# Replacements in a nanobody against heat shock protein 15

Target, heat shock protein 15 from Pseudomonadota: MERIDKWLWAARFFKTRTLAKKMVEQGKIKVDGQKCKPSRNIAIGNHISIKKNDQLWEVKVLQMAEKRGSATIAQTLYEETAESIKNRESAILLSKMEYHSTPKPDKRPTKKQRRDIKSFKSQG

Starting nanobody binder, numbered sequentially: QVQLQESGGGLVQAGGSLRLSCTTSGRTFSLIIMSWFRQAPGEEREFVGAIAKLTGVTYYADSVKGRFTISRDNAKNTFYLQMNSLKTEDTAVYYCAADVWRPADPEGPGKFYWGQGTQVTVSS

The two are predicted to dock like this:
């Protein structure tokens, strides 16, 4: 058993434990679909939702962490769900569509460009 | 870190076809989106298209849609740009680029990597 705020820091989702606590307190973190306190104990097999940088990340806890190790070690602590990875790919690709469909600063997008963005969003 | 190397550029006659490859190495597990860009002499770098690594969903710029196809072979860590019905205005240096995004590596080297480029020349 380990506190969610310690685990998030050890897994390198946040640079400091203080920041991890703050994000949990702000409701950015859920454990098995439920909001929690920074002191919430988690176990292997719990699903953690992390709202970060306008993205929703979902991971399954694979290991507890006694300390914050390297990025390679941190990646062994969890497995991102396939749905989470798919949603992130879609969000990044949509951002590229919006950026490259937007005219340079003195132009408006065409009707076609707007339809292409709308069509991609409805697929998600 | 992810390293990118383009290949397959060369001289081709208008109406012809050419296939570019982008071989990736290093932390390829963190690669999410592969993009192709091109730059003609004296012009800004132009987006050509992108592919999501996991889902294979693609997006193309209007100037190449219907003529160019992006695909990937995840087992070989390689992405392809198939260029058909080539026009002289397709003459450019072609670059592959990678979006690298993972929750456990927020402090990683960078989120976007570029290849070296490969020259494509379309003669009339």
């Amino acid at each position: 058993m380990e506190r969610i705020d310690k685990w998030l820091w050890a897994a390198r989702f946040f640079k400091t434990r203080t920041l991890a606590k703050k994000m949990v307190e702000q409701g950015k973190i859920k454990v098995d679909g439920q909001k929690c306190k920074p002191s919430r104990n988690i176990a292997i097999g719990n699903h953690i939702s992390i709202k970060k940088n306008d993205q929703l990340w979902e991971v399954k806890v694979l290991q507890m962490a006694e300390k914050r190790g390297s990025a390679t070690i941190a990646q062994t602590l969890y497995e991102e769900t396939a749905e989470s990875i798919k949603n992130r790919e879609s969000a990044i690709l949509l951002s590229k569509m919006e950026y490259h469909s937007t005219p340079k600063p003195d132009k408006r997008p065409t009707k076609k460009q707007r339809r292409d963005i709308k069509s991609f969003k409805s697929q998600g | 870190q992810v390293q990118l190397q383009e290949s397959g550029g060369g001289l081709v006659q208008a109406g012809g076809s050419l296939r570019l490859s982008c071989t990736t190495s290093g932390r390829t597990f963190s690669l999410i989106i592969m993009s192709w860009f091109r730059q003609a002499p004296g012009e800004e770098r132009e987006f050509v298209g992108a592919i999501a690594k996991l889902t294979g969903v693609t997006y193309y710029a209007d100037s190449v849609k219907g003529r160019f196809t992006i695909s990937r072979d995840n087992a070989k860590n390689t992405f392809y740009l198939q260029m058909n019905s080539l026009k002289t205005e397709d003459t450019a240096v072609y670059y592959c680029a990678a979006d690298v995004w993972r929750p456990a590596d927020p402090e990683g080297p960078g989120k976007f990597y570029w290849g070296q480029g490969t020259q494509v020349t379309v003669s009339s």

All structures and effects reported here were predicted rather than measured, and real binding may differ.

(1) The first mutant carried I33L/V57I/Y59W. In the starting binder, Ile33 of CDR1 lay against target Glu89, Ile92 and Lys96. In CDR2, Val57 touched target Leu93, while Tyr59 touched Leu93 and Met97 and hydrogen-bonded to Ser101. The combination was predicted to be harmful and was dropped. No reliable binding geometry emerged, leaving the cause unclear.

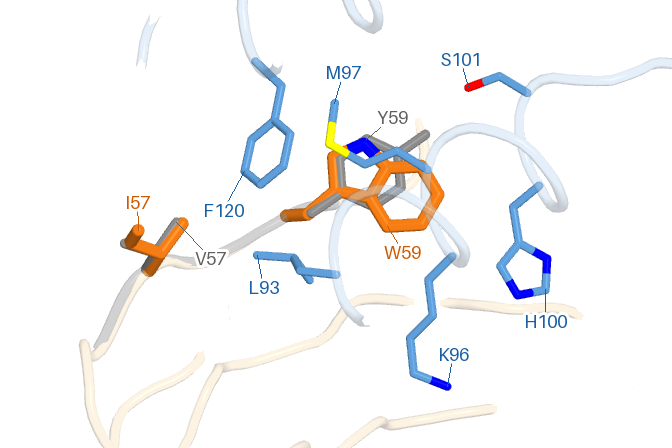
Y59W and V57I, overlaid on the earlier pose near target Leu93, Met97 and Ser101, with old side chains gray, new ones orange and target residues blue. In every panel, a dashed line is a polar contact in that particular model; some don't hold up in repeat predictions, and the text doesn't count them.

(2) L54R/R102K changed CDR2 Leu54, which touched target Ile85 and bonded through its backbone to Glu89, and CDR3 Arg102, which grazed target Trp57. Predicted affinity was lower, so the starting design stayed. The mutant could not be placed confidently, but arginine may have suited the nonpolar Ile85 poorly.

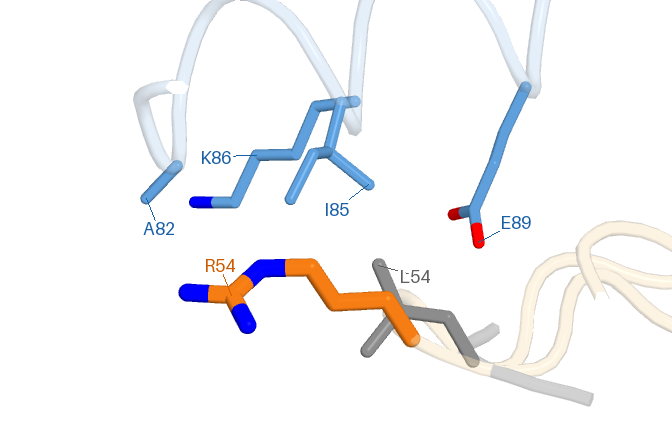
L54R beside target Ile85, Lys86 and Glu89.

(3) In I32L/R102F, the outgoing CDR1 Ile32 touched Glu89 and Ile92 on a target helix, and binder Arg102 grazed Trp57. This mutant was a better predicted binder and became the best design so far. Leu32 additionally reached target Arg88, and binder Asp99 gained contact with Ile92. Phe102 only brushed target Trp57 and Gln75, suggesting that fuller packing along the helix contributed.

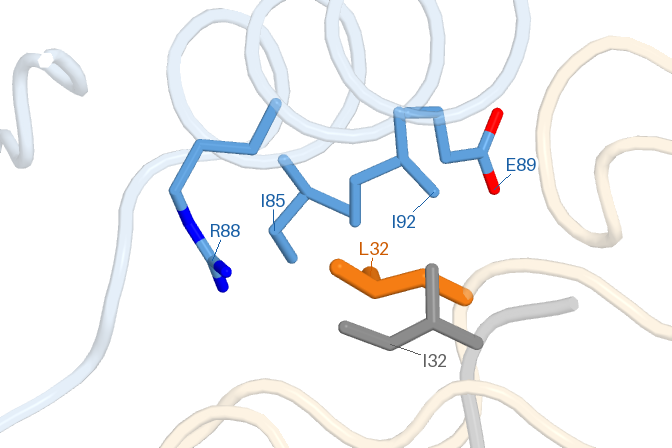
I32L beside target Arg88, Glu89 and Ile92.

(4) W101T/F102N/A104I altered CDR3, where Trp101 touched target Ile92, Phe102 brushed Trp57 and Gln75, and Ala104 met Ala71. The predicted effect was neutral, and the mutant was not kept. Thr101 hydrogen-bonded to target Arg88, perhaps offsetting lost packing. Asn102 had no stable partner, and Ile104 still met target Ala71.

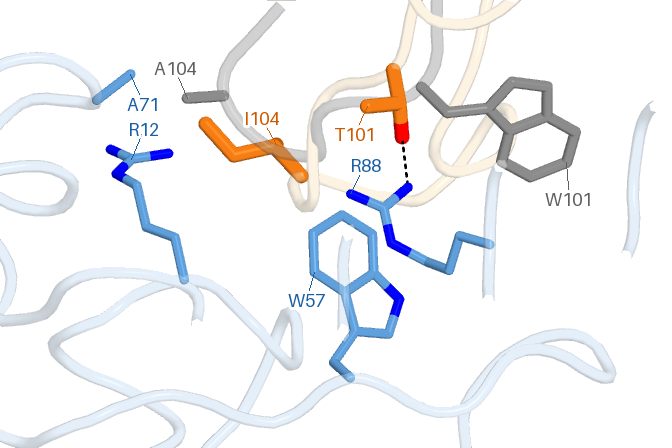
A104I and W101T near target Ala71 and Arg88, with the old binder overlaid on the new pose.

(5) T55S/F102L replaced CDR2 Thr55, which touched target Lys86 and hydrogen-bonded to Glu89 through backbone and side chain, and the binder's peripheral Phe102. The pair was predicted to be harmless but was not adopted. Ser55 lost the Lys86 contact yet kept both bonds, so the hydroxyl probably mattered more than the methyl group. Leu102 skimmed target Gln75, and binder Trp101 reached Arg88.

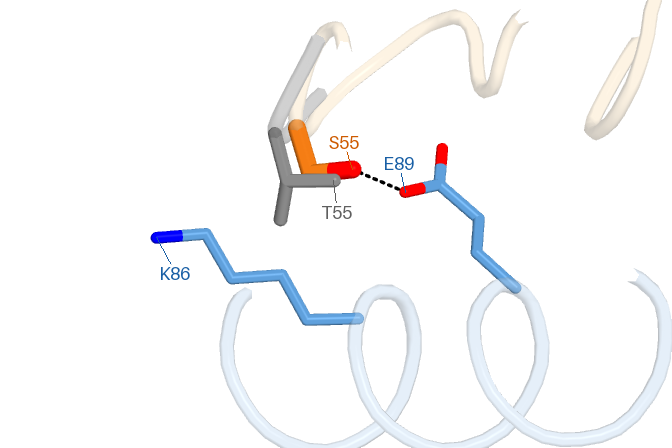
T55S beside target Lys86 and Glu89.

(6) A52N/L54I/W101R involved binder Ala52, lying against target Glu89, Leu54, contacting Ile85, Lys86 and Glu89, and Trp101, resting on Ile92. It was predicted to diminish binding greatly and was discarded. No dependable pose resulted. Crowding at position 52 or the new charge at 101 could have been responsible.

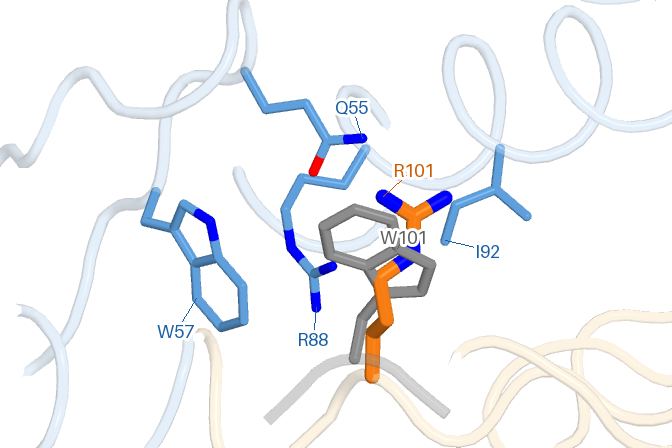
W101R near target Trp57, Arg88 and Ile92.

(7) Y59F/D99E changed CDR2 Tyr59, then touching target Met97, and CDR3 Asp99, which touched target Ile92 and formed a salt bridge with Lys96. Predicted affinity was essentially unchanged, and neither replacement was kept. Phe59 added target His100 and Glu99 preserved the bridge, but binder positions 32 and 99 both lost Ile92, possibly cancelling any gain.

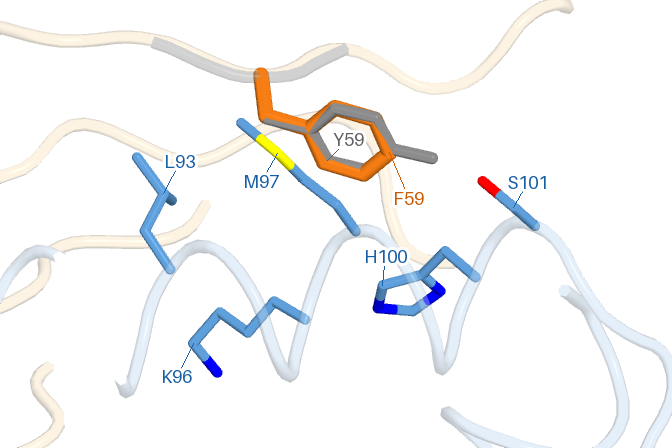
Y59F near target Met97 and His100, with the old binder overlaid on the new pose.

(8) Before R27K/K53L/V57D, CDR1 Arg27 hydrogen-bonded to target Thr72. In CDR2, the Lys53 backbone bonded to target Glu89, and Val57 touched Leu93. The predicted effect was strongly negative, and the mutant was dropped. Its placement was uncertain, although a carboxylate beside the hydrophobic Leu93 was a plausible liability.

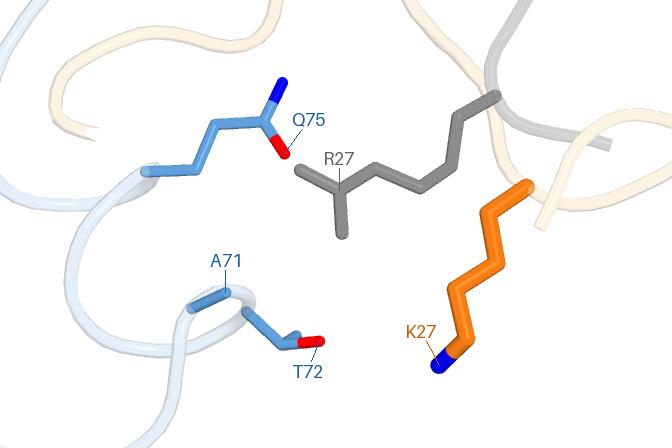
R27K near target Thr72 and Gln75, overlaid on the earlier pose.

(9) P109A/F112V replaced CDR3 residues that only skimmed target Lys52 and Lys96, respectively. It was predicted to be harmless, without displacing the best design so far. Ala109 grazed target Asn53, Val112 had no steady partner, and binder Trp101 gained target Arg88. The original side chains probably contributed little.

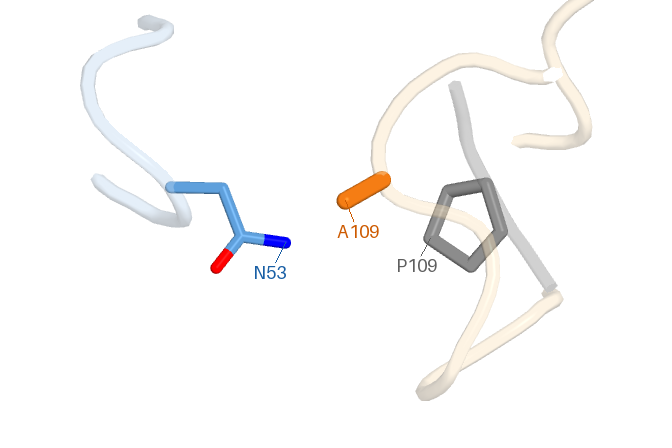
P109A near target Asn53, with the old binder overlaid on the new pose.

(10) T55S/V57S/A104D changed binder Thr55, Val57 and Ala104, whose target partners were Lys86 with Glu89, Leu93, and Ala71, respectively. The set was predicted to boost binding and was carried forward. The pose shifted: Ser55 retained its contacts, Ser57 merely grazed Leu93, and Asp104 lay against target Arg12. Binder Leu54 reached target Ala82, and the Pro103 backbone hydrogen-bonded to target Lys52. An acidic residue near these basic groups may have favored the shift.

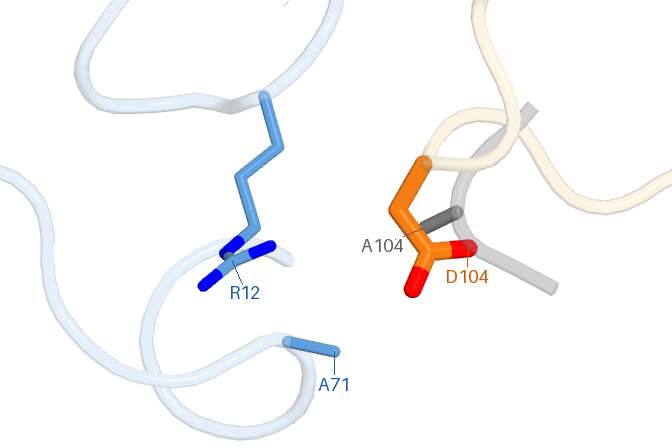
A104D near target Arg12 and Ala71, with the old binder overlaid on the new pose.

(11) In S55G/W101Y/G108V, the binder residues replaced were Ser55, engaging target Lys86 and Glu89, Trp101, touching Gln55 and Ile92, and Gly108, brushing Asn53. This was a much poorer predicted binder and was set aside. No trustworthy pose was available, but losing the hydroxyl that bonded to Glu89 may have loosened CDR2.

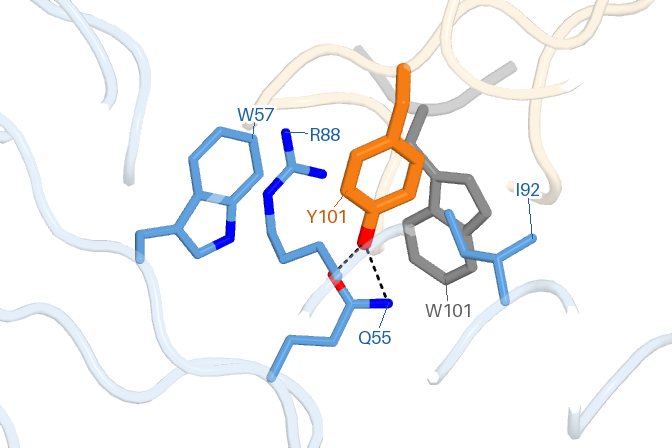
W101Y near target Gln55, Trp57 and Ile92.

(12) K53R/W101L/P109K altered binder Lys53, backbone-bonded to target Glu89, Trp101, against target Gln55 and Ile92, and Pro109, which now lacked a stable contact. The predicted effect was positive, and all three were retained. Arg53 kept the backbone bond and Lys109 remained unengaged. Leu101 touched target Gln55 and Trp57, suggesting a better fit for the smaller side chain, although its contribution was not isolated.

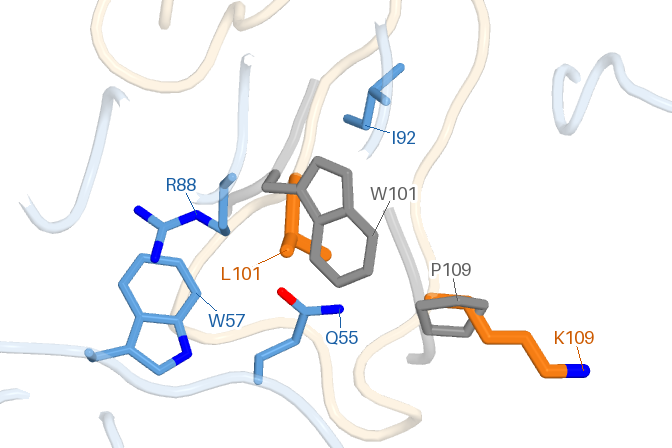
W101L and P109K, shown with target Gln55, Trp57 and Ile92.

(13) S57D/G110P replaced CDR2 Ser57, which grazed target Leu93, and CDR3 Gly110, which had no steady partner. Predicted affinity was far lower, and the mutant was rejected. Asp57 still grazed Leu93, Pro110 touched target Gln55 and Ile92, and CDR3 gained contacts with Gln75 and Ala71. However, binder Ser55 lost its side-chain bond to target Glu89, Leu101 left Gln55, and Pro103 left Phe13. Either the charge or proline's rigidity could have disturbed the fit.

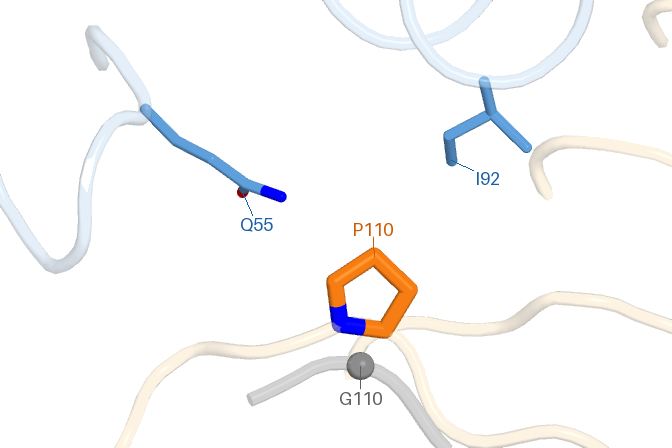
G110P beside target Gln55 and Ile92.

(14) L54I/G110Y changed binder Leu54, which touched target Ala82, Ile85 and Lys86 and was backbone-bonded to Glu89, and the unengaged Gly110. The pair was predicted to be helpful and gave the best design so far. Ile54 kept the bond and traded Ala82 for packing against Glu89. Tyr110 hydrogen-bonded to target Gln55 and touched Ile92, while the backbone of binder Pro106 bonded to target Asn53. Tyrosine plausibly helped by spanning a polar strand residue and a nonpolar helix residue.

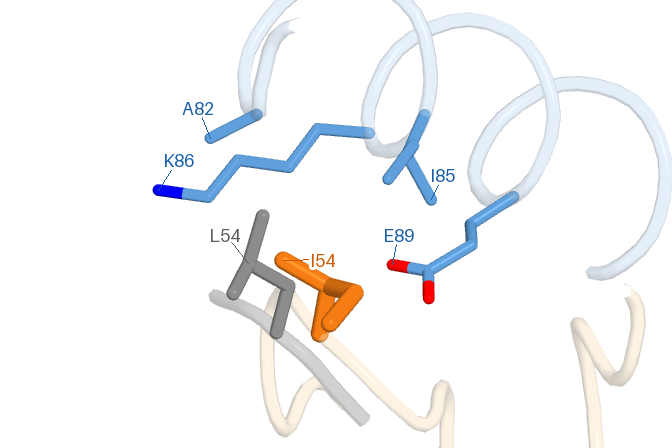
L54I beside target Ala82, Ile85, Lys86 and Glu89.

(15) D104E/F112W enlarged CDR3 Asp104, lying against target Arg12, and Phe112, skimming target Lys96. The predicted effect was negligible, and neither was kept. Both new residues retained those partners. Binder Leu101 lost target Gln55 and Arg88, and Tyr110 lost its bond to Gln55, but a backbone bond from binder Gly108 to Gln55 may have compensated.

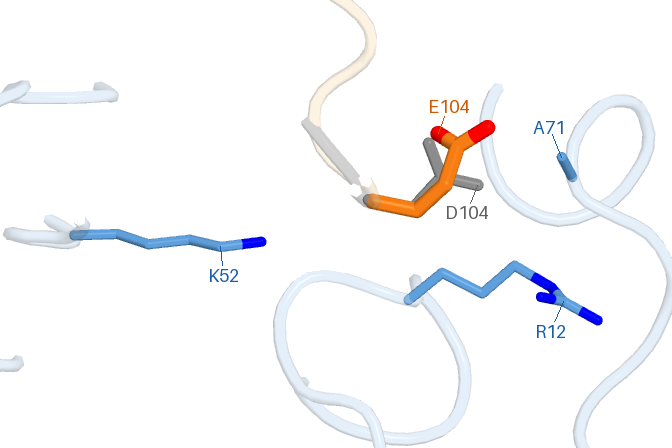
D104E near target Arg12 and Lys52.

(16) F102L/D104S/Y110V acted on CDR3, where Phe102 brushed target Trp57, Asp104 met Arg12, and Tyr110 engaged Gln55 and Ile92. It was predicted to be very harmful and was discarded. Leu102 and Ser104 kept their neighbors, and binder Phe29 gained target Gln75. Val110 touched Ile92 without bonding to Gln55, and binder Pro106 lost its bond to target Asn53. Because mutant 15 tolerated losing the tyrosine bond, the missing ring or negative charge may also have mattered.

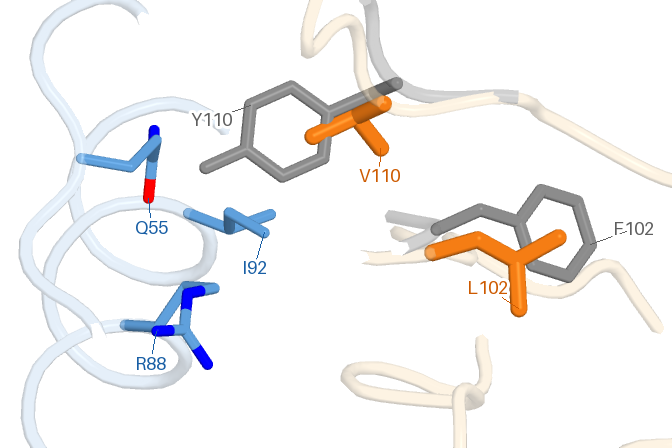
Y110V and F102L, shown with target Gln55, Arg88 and Ile92.

(17) L32I/I54Y/S55D replaced binder Leu32, against target Arg88, Glu89 and Ile92, Ile54, against Ile85, Lys86 and Glu89, and Ser55, touching Lys86 and bonded to Glu89. Predicted affinity was much lower, and the mutant was dropped. No confident placement emerged. Repulsion between Asp55 and target Glu89, or the bulk of Tyr54, offered possible explanations.

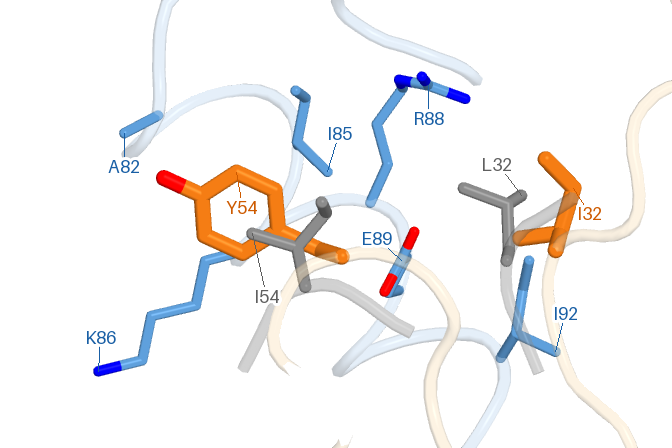
I54Y and L32I near target Ile85, Glu89 and Ile92.

The best design overall was mutant 14, a far better predicted binder than the start, with a confidently modelled interface. It carried I32L/K53R/L54I/T55S/V57S/W101L/R102F/A104D/P109K/G110Y.

Final sequence: QVQLQESGGGLVQAGGSLRLSCTTSGRTFSLLIMSWFRQAPGEEREFVGAIARISGSTYYADSVKGRFTISRDNAKNTFYLQMNSLKTEDTAVYYCAADVLFPDDPEGKYKFYWGQGTQVTVSS

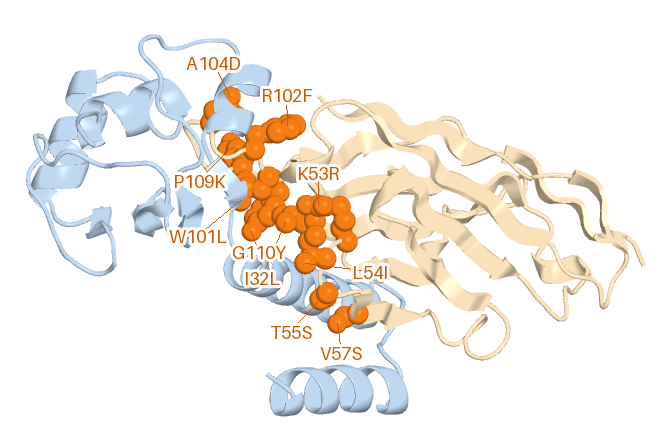
The final complex, with the target pale blue, the binder pale orange and side chains differing from the start as orange spheres.

The predictions favored a binder anchored on the target helix around Glu89. Binder positions 53 to 55 supplied backbone hydrogen bonds, with a small hydroxyl side chain at 55. Aliphatic residues at 32, 33 and 54 covered the helix, an acid at 99 paired with target Lys96, and an aromatic ring at 59 met target Met97. In CDR3, the favored combination placed leucine at 101 and proline at 103 against target Trp57, an acid at 104 beside Arg12, and tyrosine at 110 between Gln55 and Ile92. Binder positions 102, 109 and 112 appeared more tolerant.

The predictions disfavored mutants containing glycine or aspartate at binder position 55, aspartate at 57, arginine or tyrosine at 54, and proline or valine at 110. Since replacements were always made together, these individual preferences remained inferences.